Student: The target is a cupin type-2 domain-containing protein from the TACK group of archaea. Where does the antibody Fv sit on it?

Target: MIVRRIGNYKPFTTVDGCRIVEVIGMKTTKTKDVSVAYATVKPKQKTLTHNHEFVEVYVILKGRGVMYIDSESKPVKKGDNILIPAKKWHCIENTGKTNLKIMCICTPAFSKEKTKLRNL

Starting Fv: VH: QVQLVQSGPEVKKPGASVKVSCKASGYDFDNLFISWVRQAPGQGLEWLGWILDYYSKTNYAQKFQGRVTMTTDTSTSTASMELRSLRSDDTAVYYCARDSLHQIQGPPKHYTASSDPWGQGTLVTVSS VL: DIQMTQSPVSLSASVGDRVTITCRASQSISKYLNWYQQKPGRAPKLLIYYASRLQTGGPSRFSGRGSETEFSLTISSLQPEDFATYYCQQNLNFKYTFGQGTKLEIK

The two are predicted to dock like this:
Amino acid sequence: MIVRRIGNYKPFTTVDGCRIVEVIGMKTTKTKDVSVAYATVKPKQKTLTHNHEFVEVYVILKGRGVMYIDSESKPVKKGDNILIPAKKWHCIENTGKTNLKIMCICTPAFSKEKTKLRNL
Amino acid sequence: QVQLVQSGPEVKKPGASVKVSCKASGYDFDNLFISWVRQAPGQGLEWLGWILDYYSKTNYAQKFQGRVTMTTDTSTSTASMELRSLRSDDTAVYYCARDSLHQIQGPPKHYTASSDPWGQGTLVTVSS
Amino acid sequence: DIQMTQSPVSLSASVGDRVTITCRASQSISKYLNWYQQKPGRAPKLLIYYASRLQTGGPSRFSGRGSETEFSLTISSLQPEDFATYYCQQNLNFKYTFGQGTKLEIK
Repeated sequence: MIVRRIGNYKPFTTVDGCRIVEVIGMKTTKTKDVSVAYATVKPKQKTLTHNHEFVEVYVILKGRGVMYIDSESKPVKKGDNILIPAKKWHCIENTGKTNLKIMCICTPAFSKEKTKLRNL
Repeated sequence: QVQLVQSGPEVKKPGASVKVSCKASGYDFDNLFISWVRQAPGQGLEWLGWILDYYSKTNYAQKFQGRVTMTTDTSTSTASMELRSLRSDDTAVYYCARDSLHQIQGPPKHYTASSDPWGQGTLVTVSS
Repeated sequence: DIQMTQSPVSLSASVGDRVTITCRASQSISKYLNWYQQKPGRAPKLLIYYASRLQTGGPSRFSGRGSETEFSLTISSLQPEDFATYYCQQNLNFKYTFGQGTKLEIK
């Protein structure tokens, strides 16, 4: 049985200013089937636009924002679950005054080698 | 306080390769984004490329494509640049610099890059 | 590649003068332009990013403006420590090009 607690992992900051902690995945538990990470987006920030070869789910734990997937956008808030199909361009914007906290689930597990940035 | 410390001077012969290293210090360097820029004696600045470690991404200036390789070692907070098939006109001071993204408001929100701070520079001399 | 042309190539001015250096892009770069200061024997230092935004801790006598193809850096009252070479740099699509530099000498 593998139990991972958020406090056991050091967060890192991505180039767009998001703080990320992976608790399950290739870098932590060496599992290939799924990854779970927690992301924090500061007020008024919009993440870099990504495209993954894998499926992702964002679970909004706290705060509110706007989710962008390809040409669609929708407001999102605590309790929302967002399905991001593989190979879709996506980003999320924090439109609130507090941190936007998101649980990110990928299947297969997150891989930076299978991730593209739109403008980079 | 972010600081970049580069490896010492190098003297090379034409046809050789050189590898310059750049060690970052500071709490925010878990995810390296480093540009390399050179300056020939008495000349201006010339960008070689950058490396963005988190996404396994490099971007090389067209002039150096095929001759340059940029790598990182996150465990030591070190970026490296290797320039191959050296010529006498590759004699220059080589700088590393930390690139940062700044979010710009507007319709739409987007990012711009800047380079700050810079390392102290590494003189590479290529002579026969 | 996007070429950046600075004017003038060199400039002499007195302490207290207002100095303006210009930079022209070979195509529109929106506001994706930075300014760097380099003193002799030293690494460059960022002054201005995104055409007009002063880097944190930079002296307020420096200002930048412009968009598309025409940009300028202004020093409102030249100080002795402003003796340096100034470079513009475009970063459209995260691919960088520097201008050839403007050497500022104090009379």

Tutor: On strands and loops including target Phe12 to Asp16, Lys44 to Thr49, Glu93 and the C-terminal stretch ending at Leu120. None of these binders was made or tested, so structures and binding effects alike are predictions. Numbering is sequential along each chain.

Student: What do heavy L52F and K109L do? Heavy Leu52 touches target Val15, while heavy Lys109 salt-bridges to target Glu93, touches Lys46 and hydrogen-bonds to the Lys44 backbone.

Tutor: Predicted affinity is far lower, and the variant cannot be placed reliably. Crowding at 52 or the missing charge at 109 could be responsible. The starting design remains the current lead.

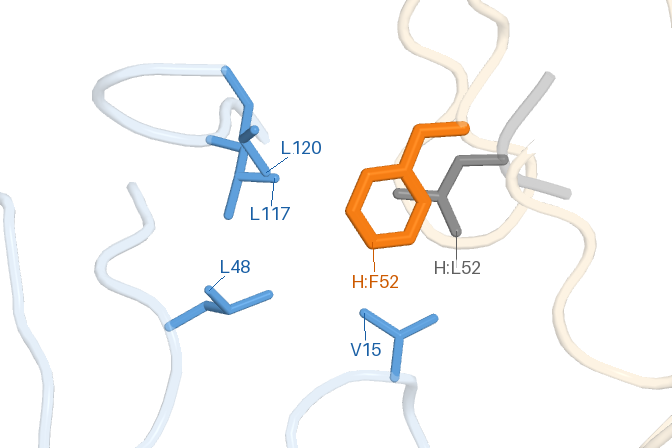
Heavy L52F near target Val15 and Leu48, with the old side chain gray, the new one orange and target residues blue. Only one of the repeated predictions is pictured each time, with dashes for its possible hydrogen bonds; the text goes by what most predictions agree on, which may be fewer bonds.

Student: And heavy L101M with K109Q? Heavy Leu101 rests against target Val15 and Leu48.

Tutor: That is a poorer predicted binder. Methionine keeps both contacts and adds target Leu120, but glutamine finds no steady partner, so the lost salt bridge is the likelier cause.

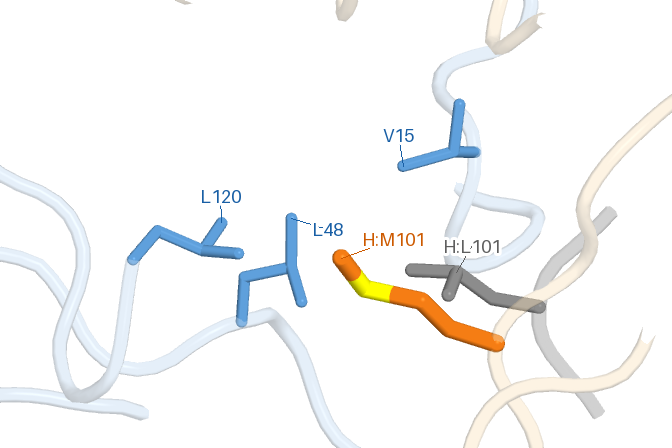
Heavy L101M beside target Val15, Leu48 and Leu120.

Student: What about heavy Y55M with K109N? Heavy Tyr55 lies on target Thr115 and Leu117.

Tutor: The pair is predicted to destabilize the complex. Methionine adds target Lys116, while asparagine touches target Arg118 instead of Glu93. Heavy Tyr54 also leaves target Phe12 and Phe110, so several losses may contribute.

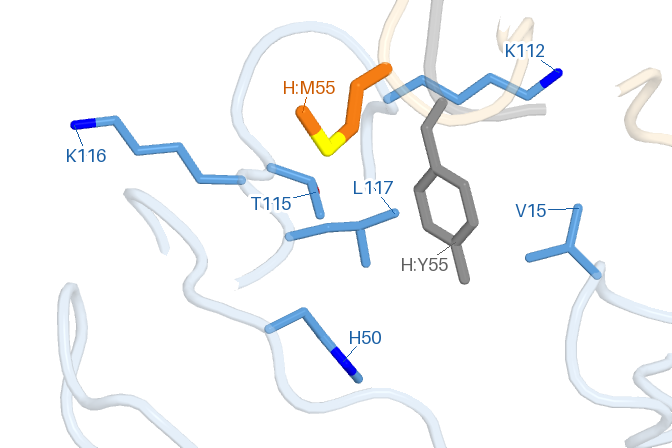
Heavy Y55M near target Thr115, Lys116 and Leu117.

Student: How does heavy L101F fare alone, against target Val15 and Leu48?

Tutor: It is less likely to bind, by the model, and no dependable arrangement emerges. Perhaps the rigid ring fits this hydrophobic patch less well than leucine.

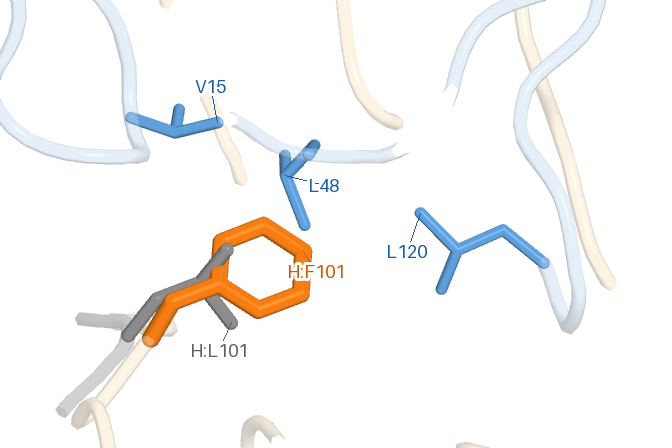
Heavy L101F with target Val15, Leu48 and Leu120.

Student: Heavy Gln103 hydrogen-bonds to the backbone of target Lys44 and Lys46, and heavy Pro108 has no steady contact. What of Q103L with P108R?

Tutor: Predicted affinity is higher, and this variant becomes the current lead. Leucine lies against target Gln45 and Lys46, while arginine has no lasting partner. Heavy Gln105 replaces heavy Lys109 in bonding to the target Lys44 backbone, and heavy Tyr111 gains packing against target Lys46. Better nonpolar contact may explain it, though neither mutation is isolated.

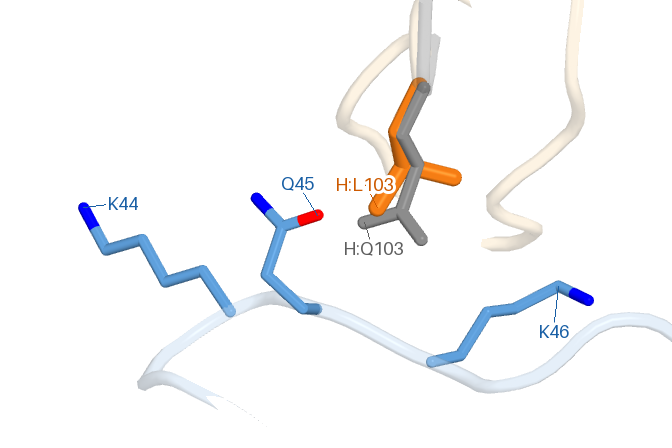
Heavy Q103L beside target Lys44, Gln45 and Lys46.

Student: Suppose heavy L103W and K109W replace that leucine and the lysine paired with target Glu93?

Tutor: They are predicted to be strongly deleterious, leaving no trustworthy pose. Two bulky rings may crowd this loop, and neither can form the salt bridge.

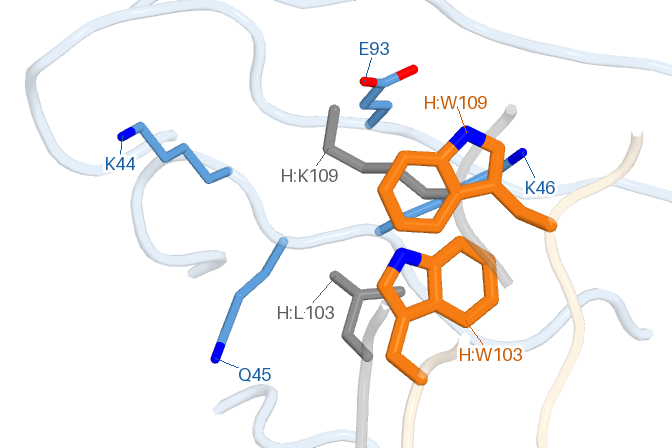
Heavy L103W and K109W near target Lys44, Gln45, Lys46 and Glu93.

Student: And heavy K109P alone? In the current lead, that lysine touches target Lys44, Lys46 and Glu93.

Tutor: Predicted affinity is lower. Of those contacts, proline keeps only target Lys46. This supports a role for the salt bridge, although proline also constrains the backbone.

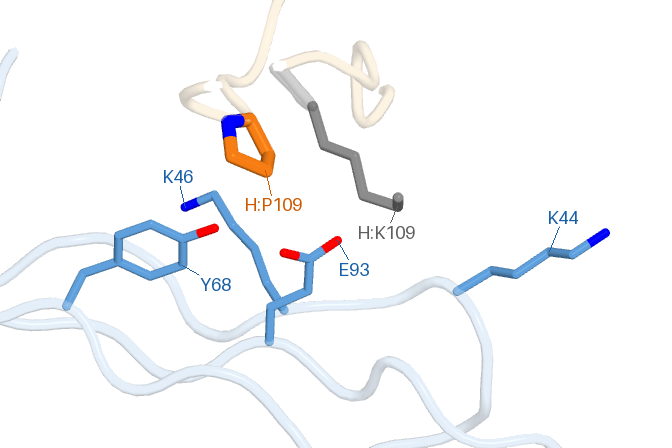
Heavy K109P with target Lys44, Lys46 and Glu93.

Student: Heavy Tyr111 contacts target Asp16, Lys46 and Leu48, and hydrogen-bonds to the Lys46 backbone. What does Y111G do?

Tutor: It is predicted to destabilize the complex greatly, and its placement is uncertain. Removing the side chain probably leaves a gap between two target loops.

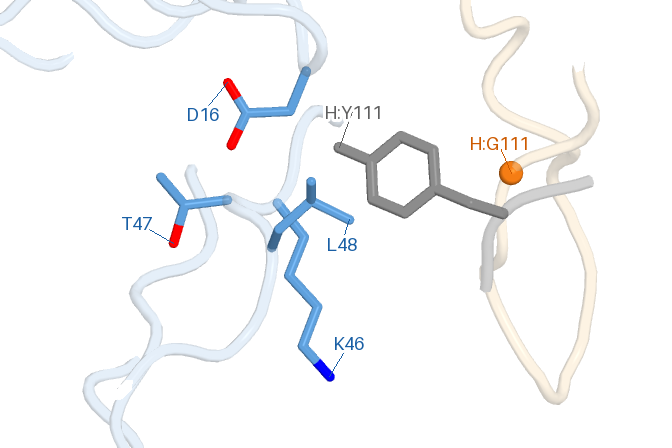
Heavy Y111G near target Asp16, Lys46 and Leu48.

Student: What about heavy Y111M, among those same neighbors?

Tutor: It is a far poorer predicted binder than the current lead. Methionine only grazes the three target residues, suggesting that a flexible chain cannot fill the space as a flat ring does.

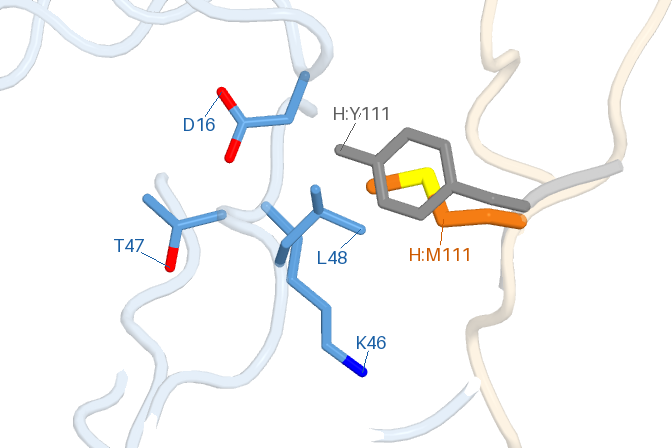
Heavy Y111M among target Asp16, Lys46, Thr47 and Leu48.

Student: And heavy L52F, at target Val15, with heavy L103V, at target Gln45 and Lys46?

Tutor: By the model, that variant is much less likely to bind, and it has no reliable pose. Both variants containing L52F fare badly, which hints at limited room, but each carries another mutation.

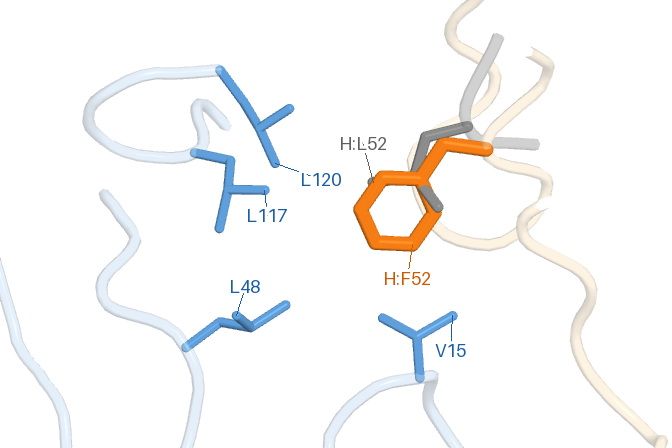
Heavy L52F near target Val15, Leu48, Leu117 and Leu120.

Student: Heavy Tyr54 touches target Phe12, Thr14 and Phe110, and light Phe94 touches target Asn119 and Leu120. How do heavy Y54W and light F94Y fare?

Tutor: Together they are predicted to be deleterious. Both keep their partners, and tryptophan adds target Lys112. However, heavy Leu103 and Tyr111 lose their packing against target Lys46, so the larger rings may disturb the fit elsewhere.

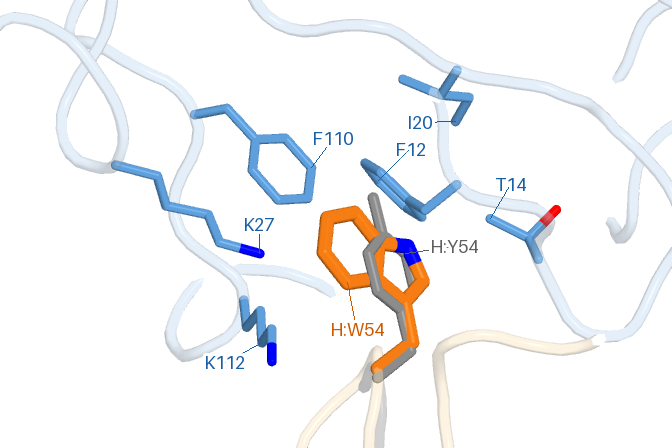
Heavy Y54W with target Phe12, Thr14, Phe110 and Lys112.

Student: What if heavy L103Y and Y111D change those two neighbors of target Lys46?

Tutor: Predicted affinity is lower. The new tyrosine hydrogen-bonds to target Glu93, and aspartate salt-bridges to target Lys46. Those gains may not repay losing the ring's contacts with target Asp16 and Leu48.

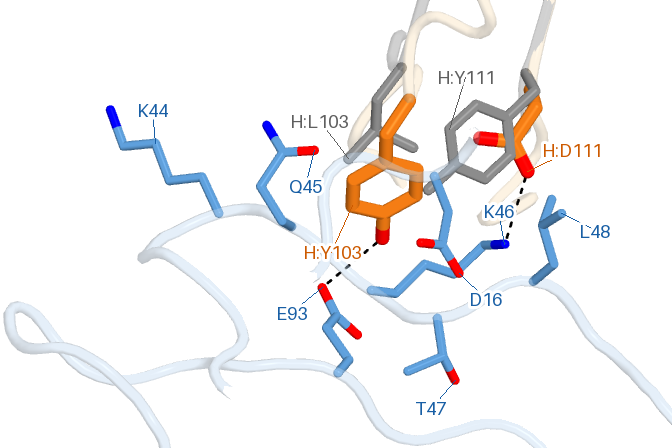
Heavy L103Y and Y111D near target Asp16, Lys46, Leu48 and Glu93.

Student: And heavy Y54I alone, where tyrosine meets target Phe12, Thr14 and Phe110?

Tutor: It is a poorer predicted binder. Isoleucine keeps the first two but misses target Phe110, probably because it is shorter.

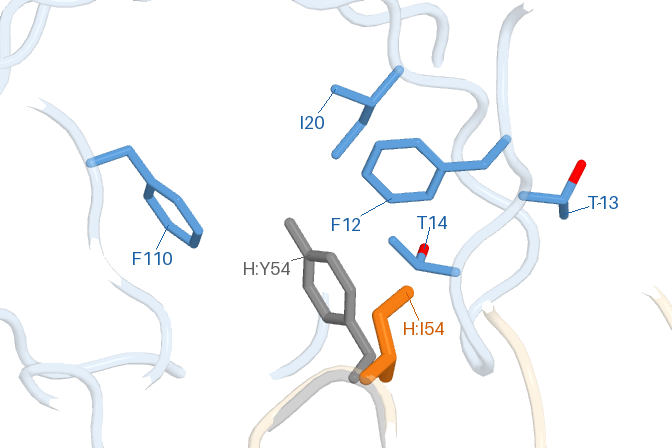
Heavy Y54I beside target Phe12, Thr14 and Phe110.

Student: What about heavy L101R and L103H? The first leucine touches target Val15 and Leu48, the second Gln45 and Lys46.

Tutor: They are predicted to destabilize the complex severely, with no convincing pose. Burying a charge against that hydrophobic patch is a plausible cause, though histidine may contribute.

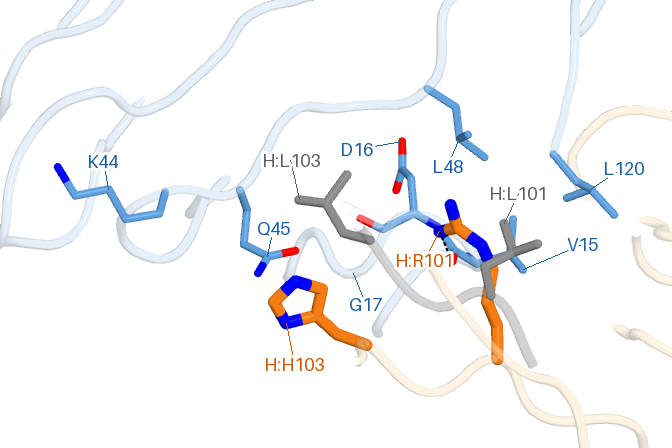
Heavy L101R and L103H near target Val15, Gln45 and Leu48.

Student: Heavy Y111F removes the hydroxyl from the tyrosine that bonds to the target Lys46 backbone. What happens?

Tutor: It is predicted to be beneficial and joins the current lead. The hydrogen bond goes, but the ring keeps target Asp16, Lys46 and Leu48 and adds Thr47. Alongside glycine, methionine and aspartate, this suggests that the ring is what matters.

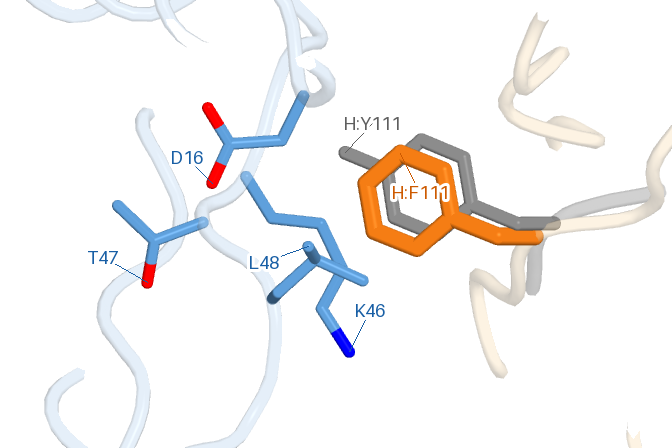
Heavy Y111F among target Asp16, Lys46, Thr47 and Leu48.

Student: And heavy K57Q with Q105V? Heavy Lys57 now has no steady contact, while heavy Gln105 bonds to the target Lys44 backbone.

Tutor: The pair is predicted to stabilize the complex, so both enter the current lead. Glutamine touches target Thr115, and valine has no lasting partner. The pose shifts: heavy Trp50 moves from target Leu120 to Leu117, and heavy Tyr55 gains target Lys27 and takes over Phe110 from heavy Tyr54. This reseating may be the benefit, but neither mutation can be credited alone.

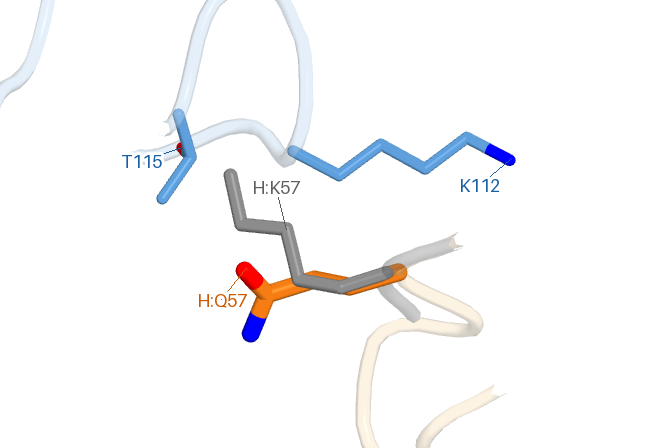
Heavy K57Q near target Lys112 and Thr115, with the old binder laid onto the new pose.

Student: Heavy Phe33 touches target Val15, and light Tyr32 touches target Asn119. What of heavy F33E with light Y32F?

Tutor: Predicted affinity is far lower, and the binding geometry is unresolved. A carboxylate probably suits target Val15 poorly, although the light mutation's share is unknown.

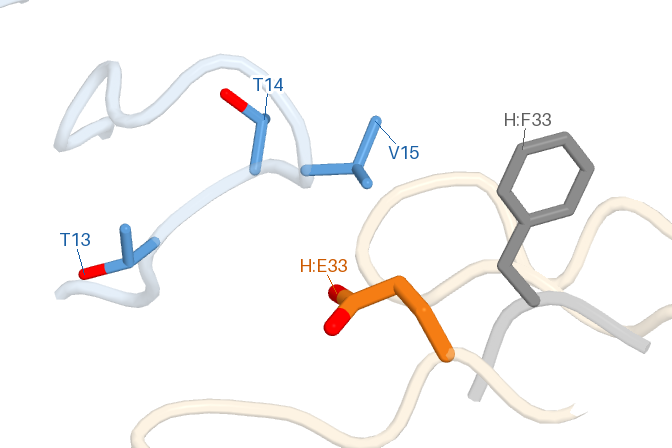
Heavy F33E near target Thr13, Thr14 and Val15.

Student: Which design is best overall?

Tutor: The one carrying heavy K57Q, Q103L, Q105V, P108R and Y111F. It is a far better predicted binder than the start, with a confidently modelled interface.

Final Fv: VH: QVQLVQSGPEVKKPGASVKVSCKASGYDFDNLFISWVRQAPGQGLEWLGWILDYYSQTNYAQKFQGRVTMTTDTSTSTASMELRSLRSDDTAVYYCARDSLHLIVGPRKHFTASSDPWGQGTLVTVSS VL: DIQMTQSPVSLSASVGDRVTITCRASQSISKYLNWYQQKPGRAPKLLIYYASRLQTGGPSRFSGRGSETEFSLTISSLQPEDFATYYCQQNLNFKYTFGQGTKLEIK

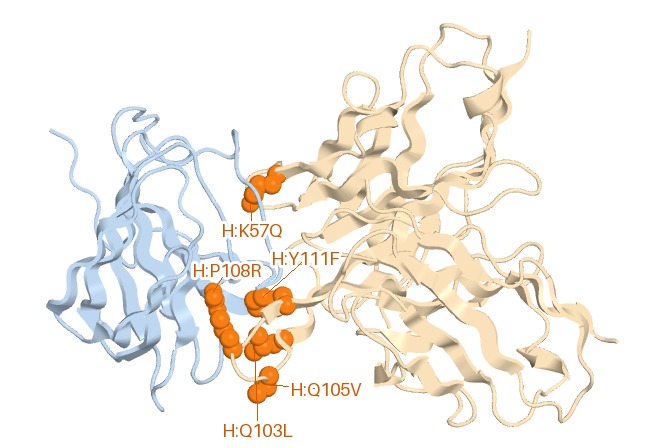
The final complex, with the target pale blue, the binder pale orange and side chains that differ from the start as orange spheres.

Student: So what does this target want from a binder?

Tutor: The predictions favor hydrophobic cover for target Val15 from heavy Phe33, Leu52 and Leu101, and an aromatic ring, preferably phenylalanine, at heavy 111 against target Asp16, Lys46 and Leu48. They favor lysine at heavy 109 to pair with target Glu93, with leucine nearby at heavy 103. In the final model, heavy Tyr54 and Tyr55 cover target Phe12, Lys27 and Phe110, while light Phe94 meets the target's C-terminal stretch.

They argue against removing the ring at heavy 111, replacing heavy Lys109 or shortening heavy Tyr54. Extra bulk or charge beside target Val15 also looks unfavorable, though most of that evidence comes from paired mutations.